Our target was a MORN repeat variant from Salipaludibacillus aurantiacus: MVKYNVVKIEYHDKNGKKIKFDCQDVELFDNTPEYTGYWSAERVTYKDFRLTEKNRSQFIFYTDQHIRLEGRGAVQSNGQNGYSIIGEGELVRK

The binder began as this nanobody, numbered sequentially like the target: QVQLQESGGGLVQAGGSLRLSCAASGTIVSTNKMGWYRQAPGKQREWVAGILKSGITLYADFVKGRFTISRDNAKNTVFLQMNSLKPEDTAVYYCNRPRFGLKPSDLPWGKGTQVTVSS

Predicted starting complex, target first:
Amino acid sequence: MVKYNVVKIEYHDKNGKKIKFDCQDVELFDNTPEYTGYWSAERVTYKDFRLTEKNRSQFIFYTDQHIRLEGRGAVQSNGQNGYSIIGEGELVRK
Amino acid sequence: QVQLQESGGGLVQAGGSLRLSCAASGTIVSTNKMGWYRQAPGKQREWVAGILKSGITLYADFVKGRFTISRDNAKNTVFLQMNSLKPEDTAVYYCNRPRFGLKPSDLPWGKGTQVTVSS
């Protein structure tokens, strides 16, 4: 399992508009070395994710180590604890 | 402590179908994201499908279109309907609650259910 600290997230909303926002305290867990397609980004606090909760999107994660990772996923609400992005397939380093 | 019991595997010819079941204790299925995983001999365990609390379903690229994950909250059970089976789907299939902050090897895996697809 590899953990990254995420500083920015980028995706396209349901209308194709590019959304890019800064993150604080977001952790990206990548278990791909042990389990293919088993990754998540946790504690995402972007307010507009409720609008994308039912939709799958391609997400780009920008880490504090200047690594970019891309993967398809879906948003899950965790109530007051923000959101998770749950992976659907590979998380690819760019 | 949550217990998960997989069932419904068997031997089937290529092109056939199977329906796997995952019975859980308590209310874990209705209150958590759940996943199906598989492991073929000599290979790493791989994620197959997931279902979120919201009911959103997720699929690995290799199984999308052939498999359907679903759940019955009243029975605390998750299902995997597998259609158009191929020999490469031969594996032991497991269900679990994904906990991404833990190593997958540290999760409480059940015995799984064997699926064997003949040519």

The site spanned strands and neighboring loops. The binder's CDR3 lay against an aromatic patch formed by target Phe29, Tyr35, Tyr38 and Trp39, while CDR2 met target Arg56, Gln76, Ile86 and Glu88. Every structure here, and every gain, loss or tie, was computed rather than measured.

The first mutant put asparagine in place of Phe100 in CDR3, and ranked below the starting design for predicted binding. The phenylalanine had rested against target Phe29, Tyr38, Trp39, Ser40 and Ile86. Asparagine yielded no reliable pose, probably because a small amide could not cover that largely hydrophobic surface.

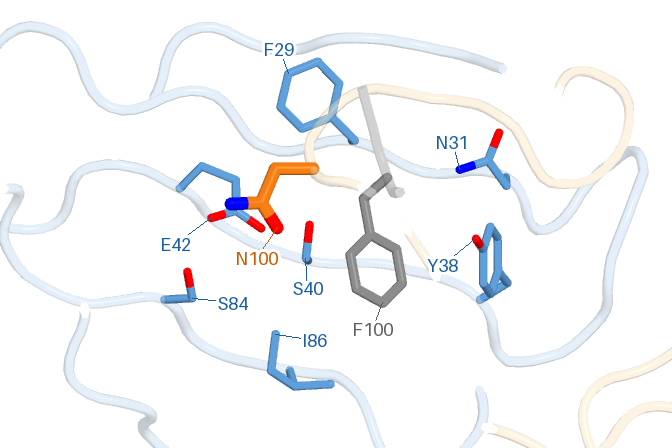
Binder Phe100 (old side chain, gray) became asparagine (new, orange) near target Phe29, Tyr38 and Ile86 (blue). Here and below, any dashes link polar atoms that lie close in one sampled model; a bond that most other predictions lack is treated as absent in the text.

With serine in place of Leu58 in CDR2, predicted recognition deteriorated sharply. The leucine had leaned on target Ile86 and Glu88, and the mutant could not be placed confidently. This design apparently had nothing to make up for the lost packing.

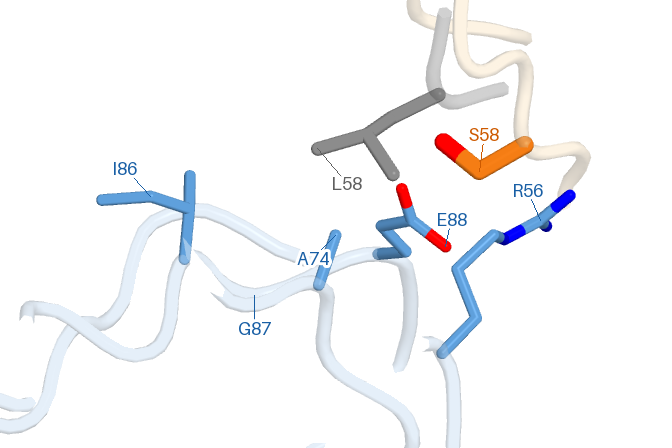
Serine replaced binder Leu58 near target Ile86 and Glu88.

When tyrosine was modeled in place of Ile56 in CDR2, the complex was greatly destabilized. Isoleucine had only grazed target Lys54, Arg56, Ala74 and Val75. No convincing pose emerged, perhaps because the ring lacked room.

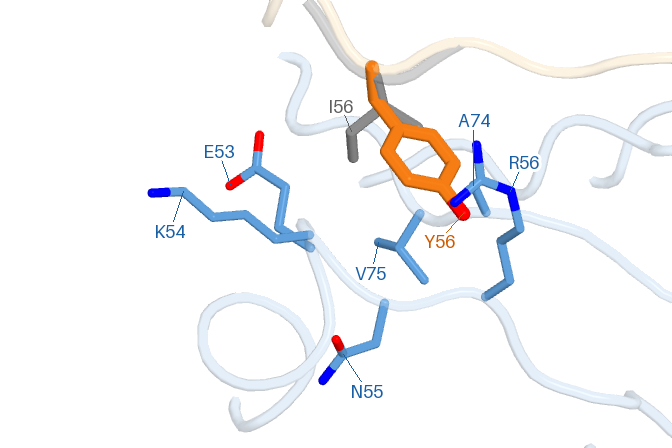
Tyrosine replaced binder Ile56 near target Lys54, Arg56 and Ala74.

Benchmarked against the running best, still the original, histidine in place of Pro104 ranked lower for predicted binding. This CDR3 proline had nestled against target Asn31, Tyr35 and Tyr38. Histidine left the pose uncertain, suggesting that the compact, rigid proline suited those tyrosines better.

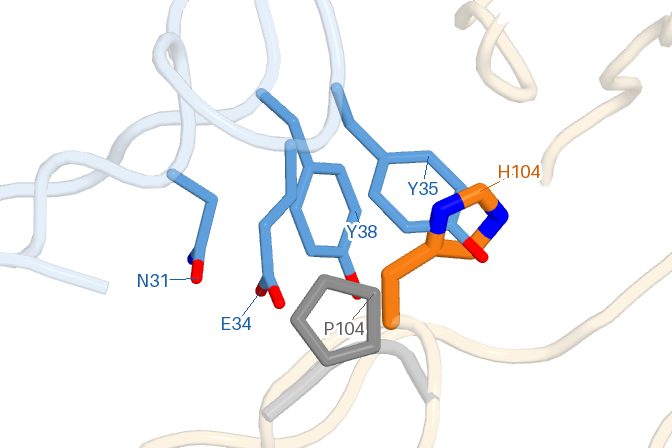
Histidine replaced binder Pro104 near target Asn31, Tyr35 and Tyr38.

Aspartate in place of Ile56 was expected to weaken recognition. Although isoleucine had brushed the positive target residues Lys54 and Arg56, a negative charge produced no dependable pose. The cost of stripping water from the carboxylate may have outweighed any attraction.

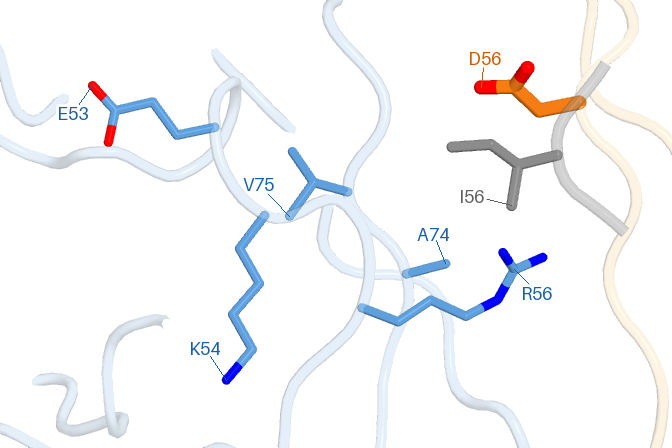
Aspartate replaced binder Ile56 near target Lys54 and Arg56.

When tyrosine in place of Lys33 and glycine in place of Arg99 were modeled together, the complex was stabilized. In CDR1, tyrosine kept lysine's contact with target Ile86; in CDR3, glycine lost a backbone hydrogen bond to target Tyr38. Binder Tyr37 also left that tyrosine, but binder Leu52 reached target Ala74, and binder Lys53 hydrogen-bonded to the backbone of target Ser77. Neither change could be credited alone, and both were carried forward.

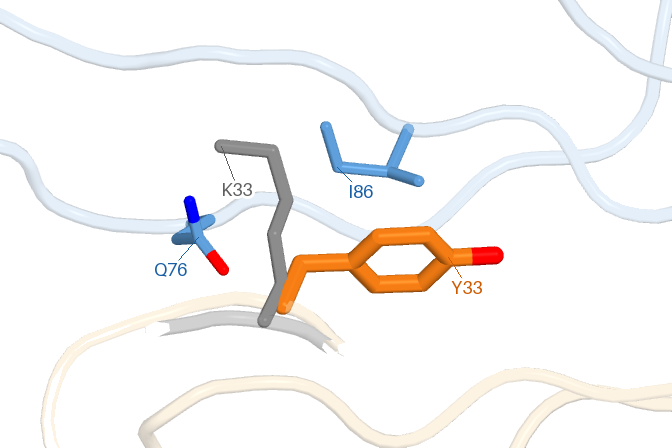
Tyrosine replaced binder Lys33 near target Gln76 and Ile86.

Against this new running best, isoleucine in place of Gly101 ranked about equally for predicted binding. The CDR3 glycine had skimmed target Phe29, whereas isoleucine pressed on both it and Glu27. Binder Pro104 lost target Tyr35, possibly canceling the gain, and glycine stayed.

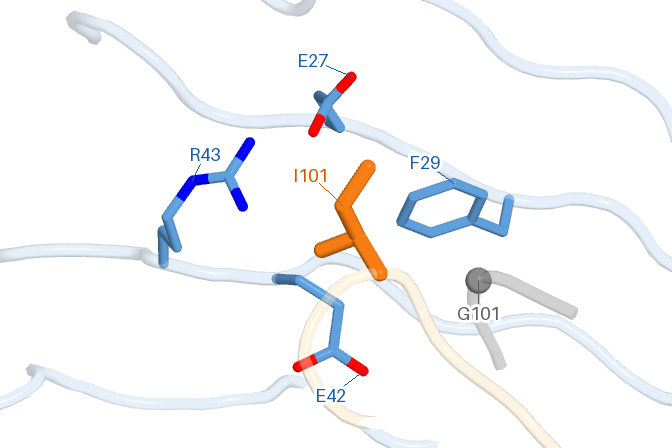
Isoleucine replaced binder Gly101 near target Glu27 and Phe29.

With glutamate in place of Thr57 in CDR2, predicted recognition improved, and the change was kept. The backbone hydrogen bond to target Arg56 persisted, and binder Lys103 picked up target Phe29. Attraction to the arginine may have helped, though no salt bridge appeared.

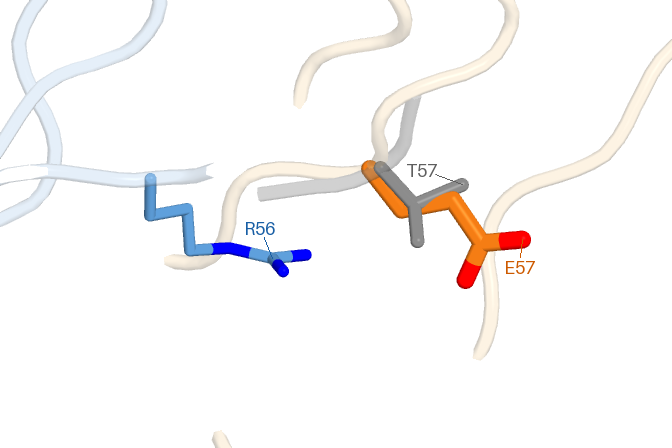
Glutamate replaced binder Thr57 near target Arg56.

Glutamine in place of Leu107 in CDR3 destabilized the modeled complex. Neither residue touched the target steadily, yet the binder shifted: its Leu52 and Ile56 left target Ala74, while its Pro98 and Trp109 gained target Tyr38 and Tyr35. These exchanges offered no clear explanation.

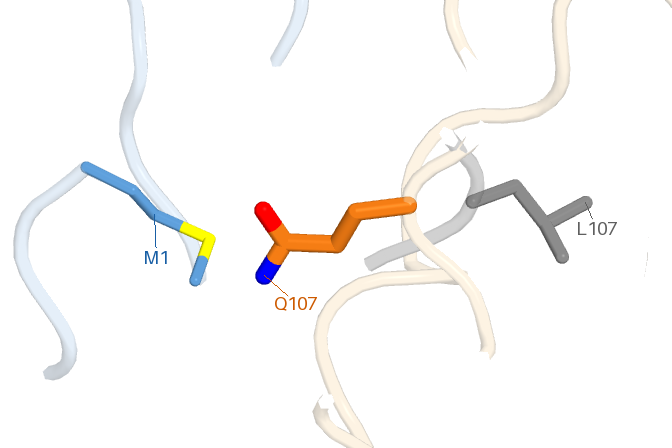
Glutamine replaced binder Leu107, shown with target Met1.

Serine in place of Leu52 ranked far below the running best for predicted binding. This CDR2 leucine had bridged target Ala74, Gln76 and Ile86. Serine gave no trustworthy pose, and was presumably too short and polar to fill that space.

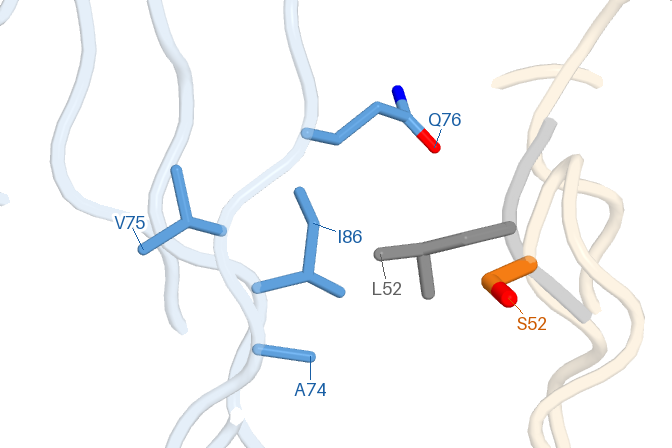
Serine replaced binder Leu52 near target Ala74, Gln76 and Ile86.

With proline in place of Tyr33, recognition was expected to deteriorate severely. Packing against target Ile86 gave way to a faint touch on Gln76, and binder Leu52 lost target Ala74. New contacts on the aromatic patch did not compensate; proline may have distorted CDR1 besides removing its tyrosine ring.

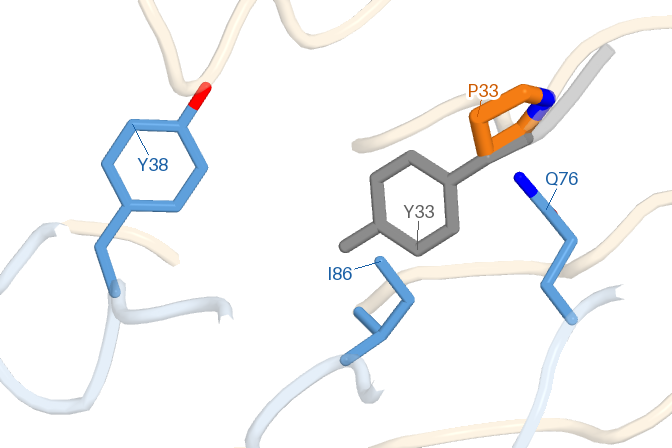
Proline replaced binder Tyr33 near target Gln76 and Ile86.

When arginine was modeled in place of Lys103 in CDR3, the complex was destabilized. Lysine had lain along target Met1 and Phe29; arginine merely brushed target Tyr35, although binder Trp47 gained a backbone hydrogen bond to target Pro33. With charge conserved, shape seemed the likelier cause.

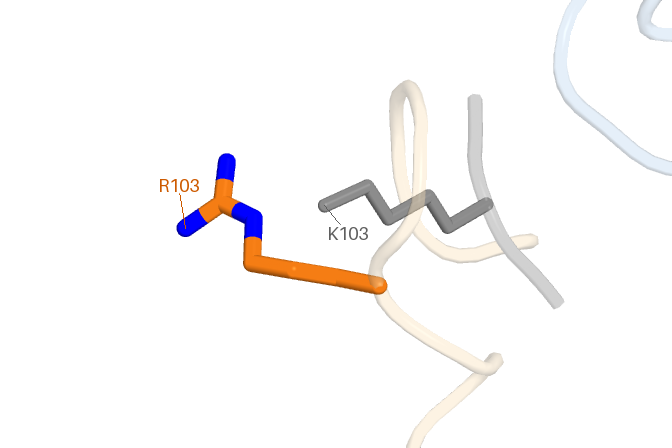
Arginine replaced binder Lys103, with no target residue close enough to draw.

The mutant with proline in place of Lys53 and leucine in place of Ile56 ranked far lower for predicted binding, with no settled pose. Lysine had hydrogen-bonded to target Gln76 and Ser77, and isoleucine by then contacted target Lys54, Asn55 and Ala74. Proline's inability to donate hydrogen bonds was a plausible cause, but the two CDR2 changes could not be separated.

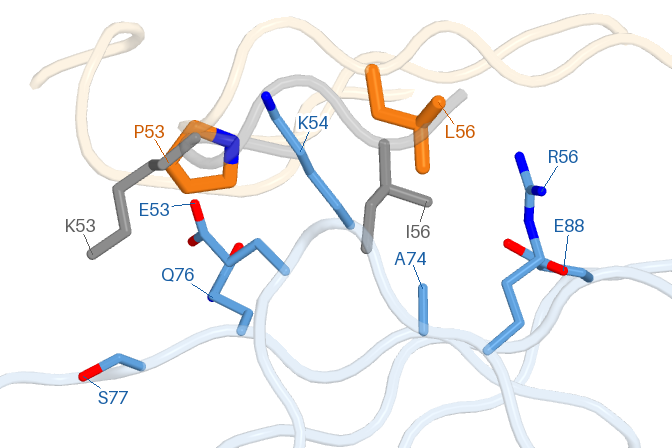
Proline and leucine replaced binder Lys53 and Ile56 near target Ala74, Gln76 and Ser77.

With phenylalanine in place of Leu52, predicted recognition fell steeply. Leucine's fit against target Ala74, Gln76 and Ile86 gave way to an unresolved pose. Hydrophobicity alone was apparently insufficient, and the ring may have been too bulky.

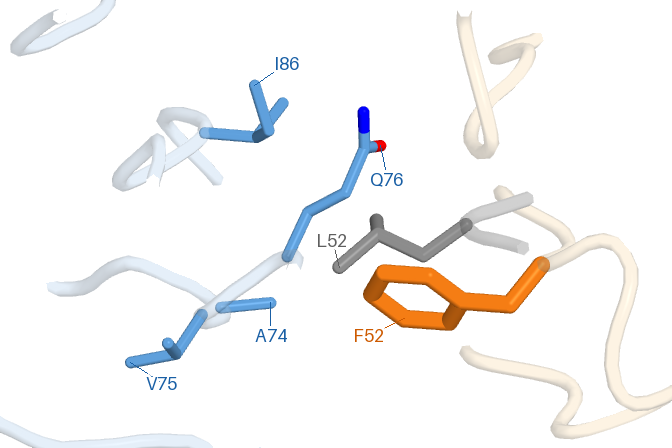
Phenylalanine replaced binder Leu52 near target Ala74, Gln76 and Ile86.

Isoleucine in place of Leu58 destabilized the modeled complex. It kept target Glu88 but lost Ile86, and as the pose moved, binder Phe100 left target Phe29 and Arg43. Branching nearer the backbone perhaps spoiled the packing without supplying an alternative.

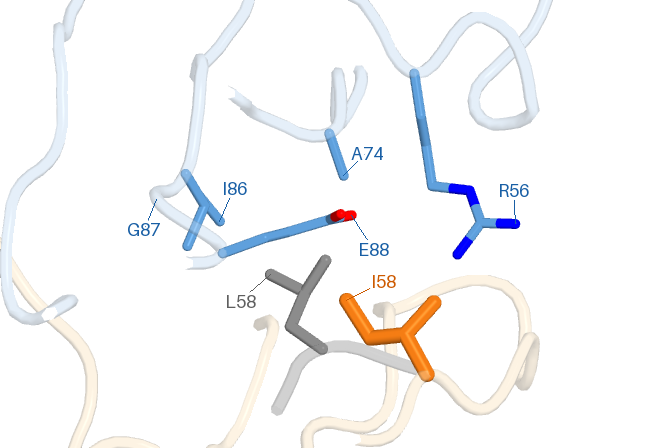
Isoleucine replaced binder Leu58 near target Ile86 and Glu88.

Benchmarked against the running best, glycine in place of Leu52 ranked far lower for predicted binding. No side chain remained to meet target Ala74, Gln76 and Ile86, and no credible pose formed. Together with serine and phenylalanine, this suggested a need for leucine's size and shape.

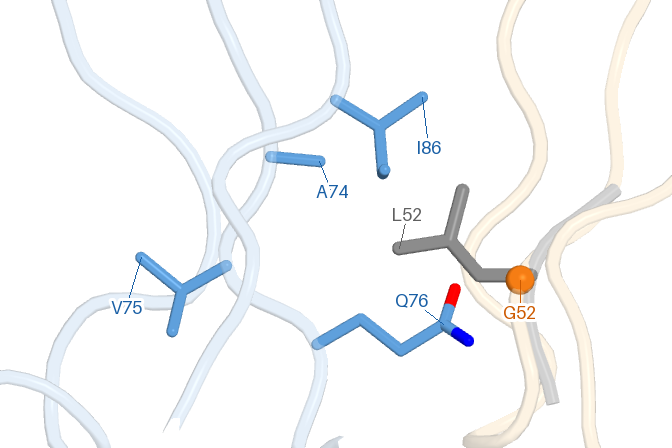
Glycine replaced binder Leu52 near target Ala74, Gln76 and Ile86.

Serine in place of Leu58 came up again, and this time predicted recognition improved, making it the running best. The position traded target Ile86 and Glu88 for Arg56 as the binder shifted. Binder Leu52 left target Ala74 and Gln76, while binder Tyr33 reached that alanine and hydrogen-bonded to target Gln76 and Glu88. That tyrosine, absent on the earlier attempt, may have made the new arrangement possible, although binder Glu57 and Gly99 had also arrived since.

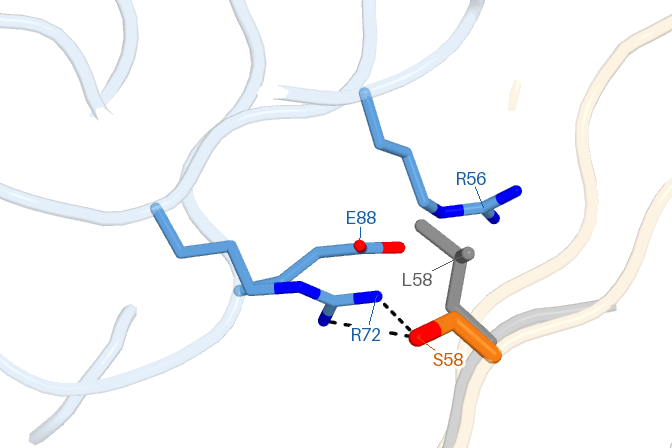
Serine replaced binder Leu58 near target Arg56, Arg72 and Glu88.

When glutamate was modeled in place of Gly99, the complex was greatly destabilized. Glycine had lightly touched target Ser40 and Glu42; glutamate only grazed target Tyr38, and binder Leu52 traded target Asn55 for Gln76. Repulsion from target Glu42 or lost loop flexibility could have been responsible.

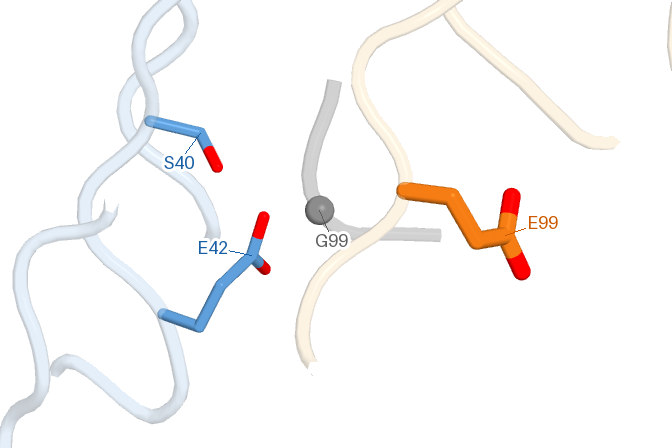
Glutamate replaced binder Gly99 near target Ser40 and Glu42.

The overall best carried Tyr33, Glu57, Ser58 and Gly99, and ranked far above the start for predicted binding, with a confidently modeled interface: QVQLQESGGGLVQAGGSLRLSCAASGTIVSTNYMGWYRQAPGKQREWVAGILKSGIESYADFVKGRFTISRDNAKNTVFLQMNSLKPEDTAVYYCNRPGFGLKPSDLPWGKGTQVTVSS

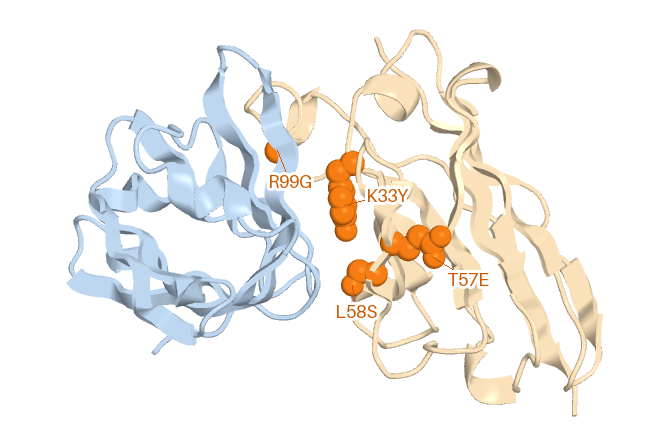
The final complex, with the target pale blue, the binder pale orange and the changed side chains as orange spheres.

So what did this target want? Along the strands, the predictions favored tyrosine at binder position 33, introduced alongside glycine at 99, with a ring to cover target Ala74 and Ile86 and a hydrogen bond to Glu88. In CDR2 they favored leucine at 52, isoleucine at 56, glutamate at 57 and, only after the other changes, a small serine at 58. Binder positions 52, 56 and 58 ended up around target Arg56, while binder Lys53 held target Gln76 and Ser77.

In CDR3 the predictions favored keeping aromatic Phe100, slender Lys103 and rigid Pro104, though only the proline held steady contacts in the final pose. There, binder Arg97 formed a salt bridge with target Glu42, and binder Pro98 joined framework Tyr37, Arg45 and Trp109 on the aromatic patch, all positions left unvaried.

The predictions disfavored shrinking or enlarging binder Leu52, tyrosine or aspartate at 56, proline at 33, isoleucine at 58, glutamate at 99 and glutamine at 107. And as serine at 58 showed, each preference belonged to the design in which it was tested.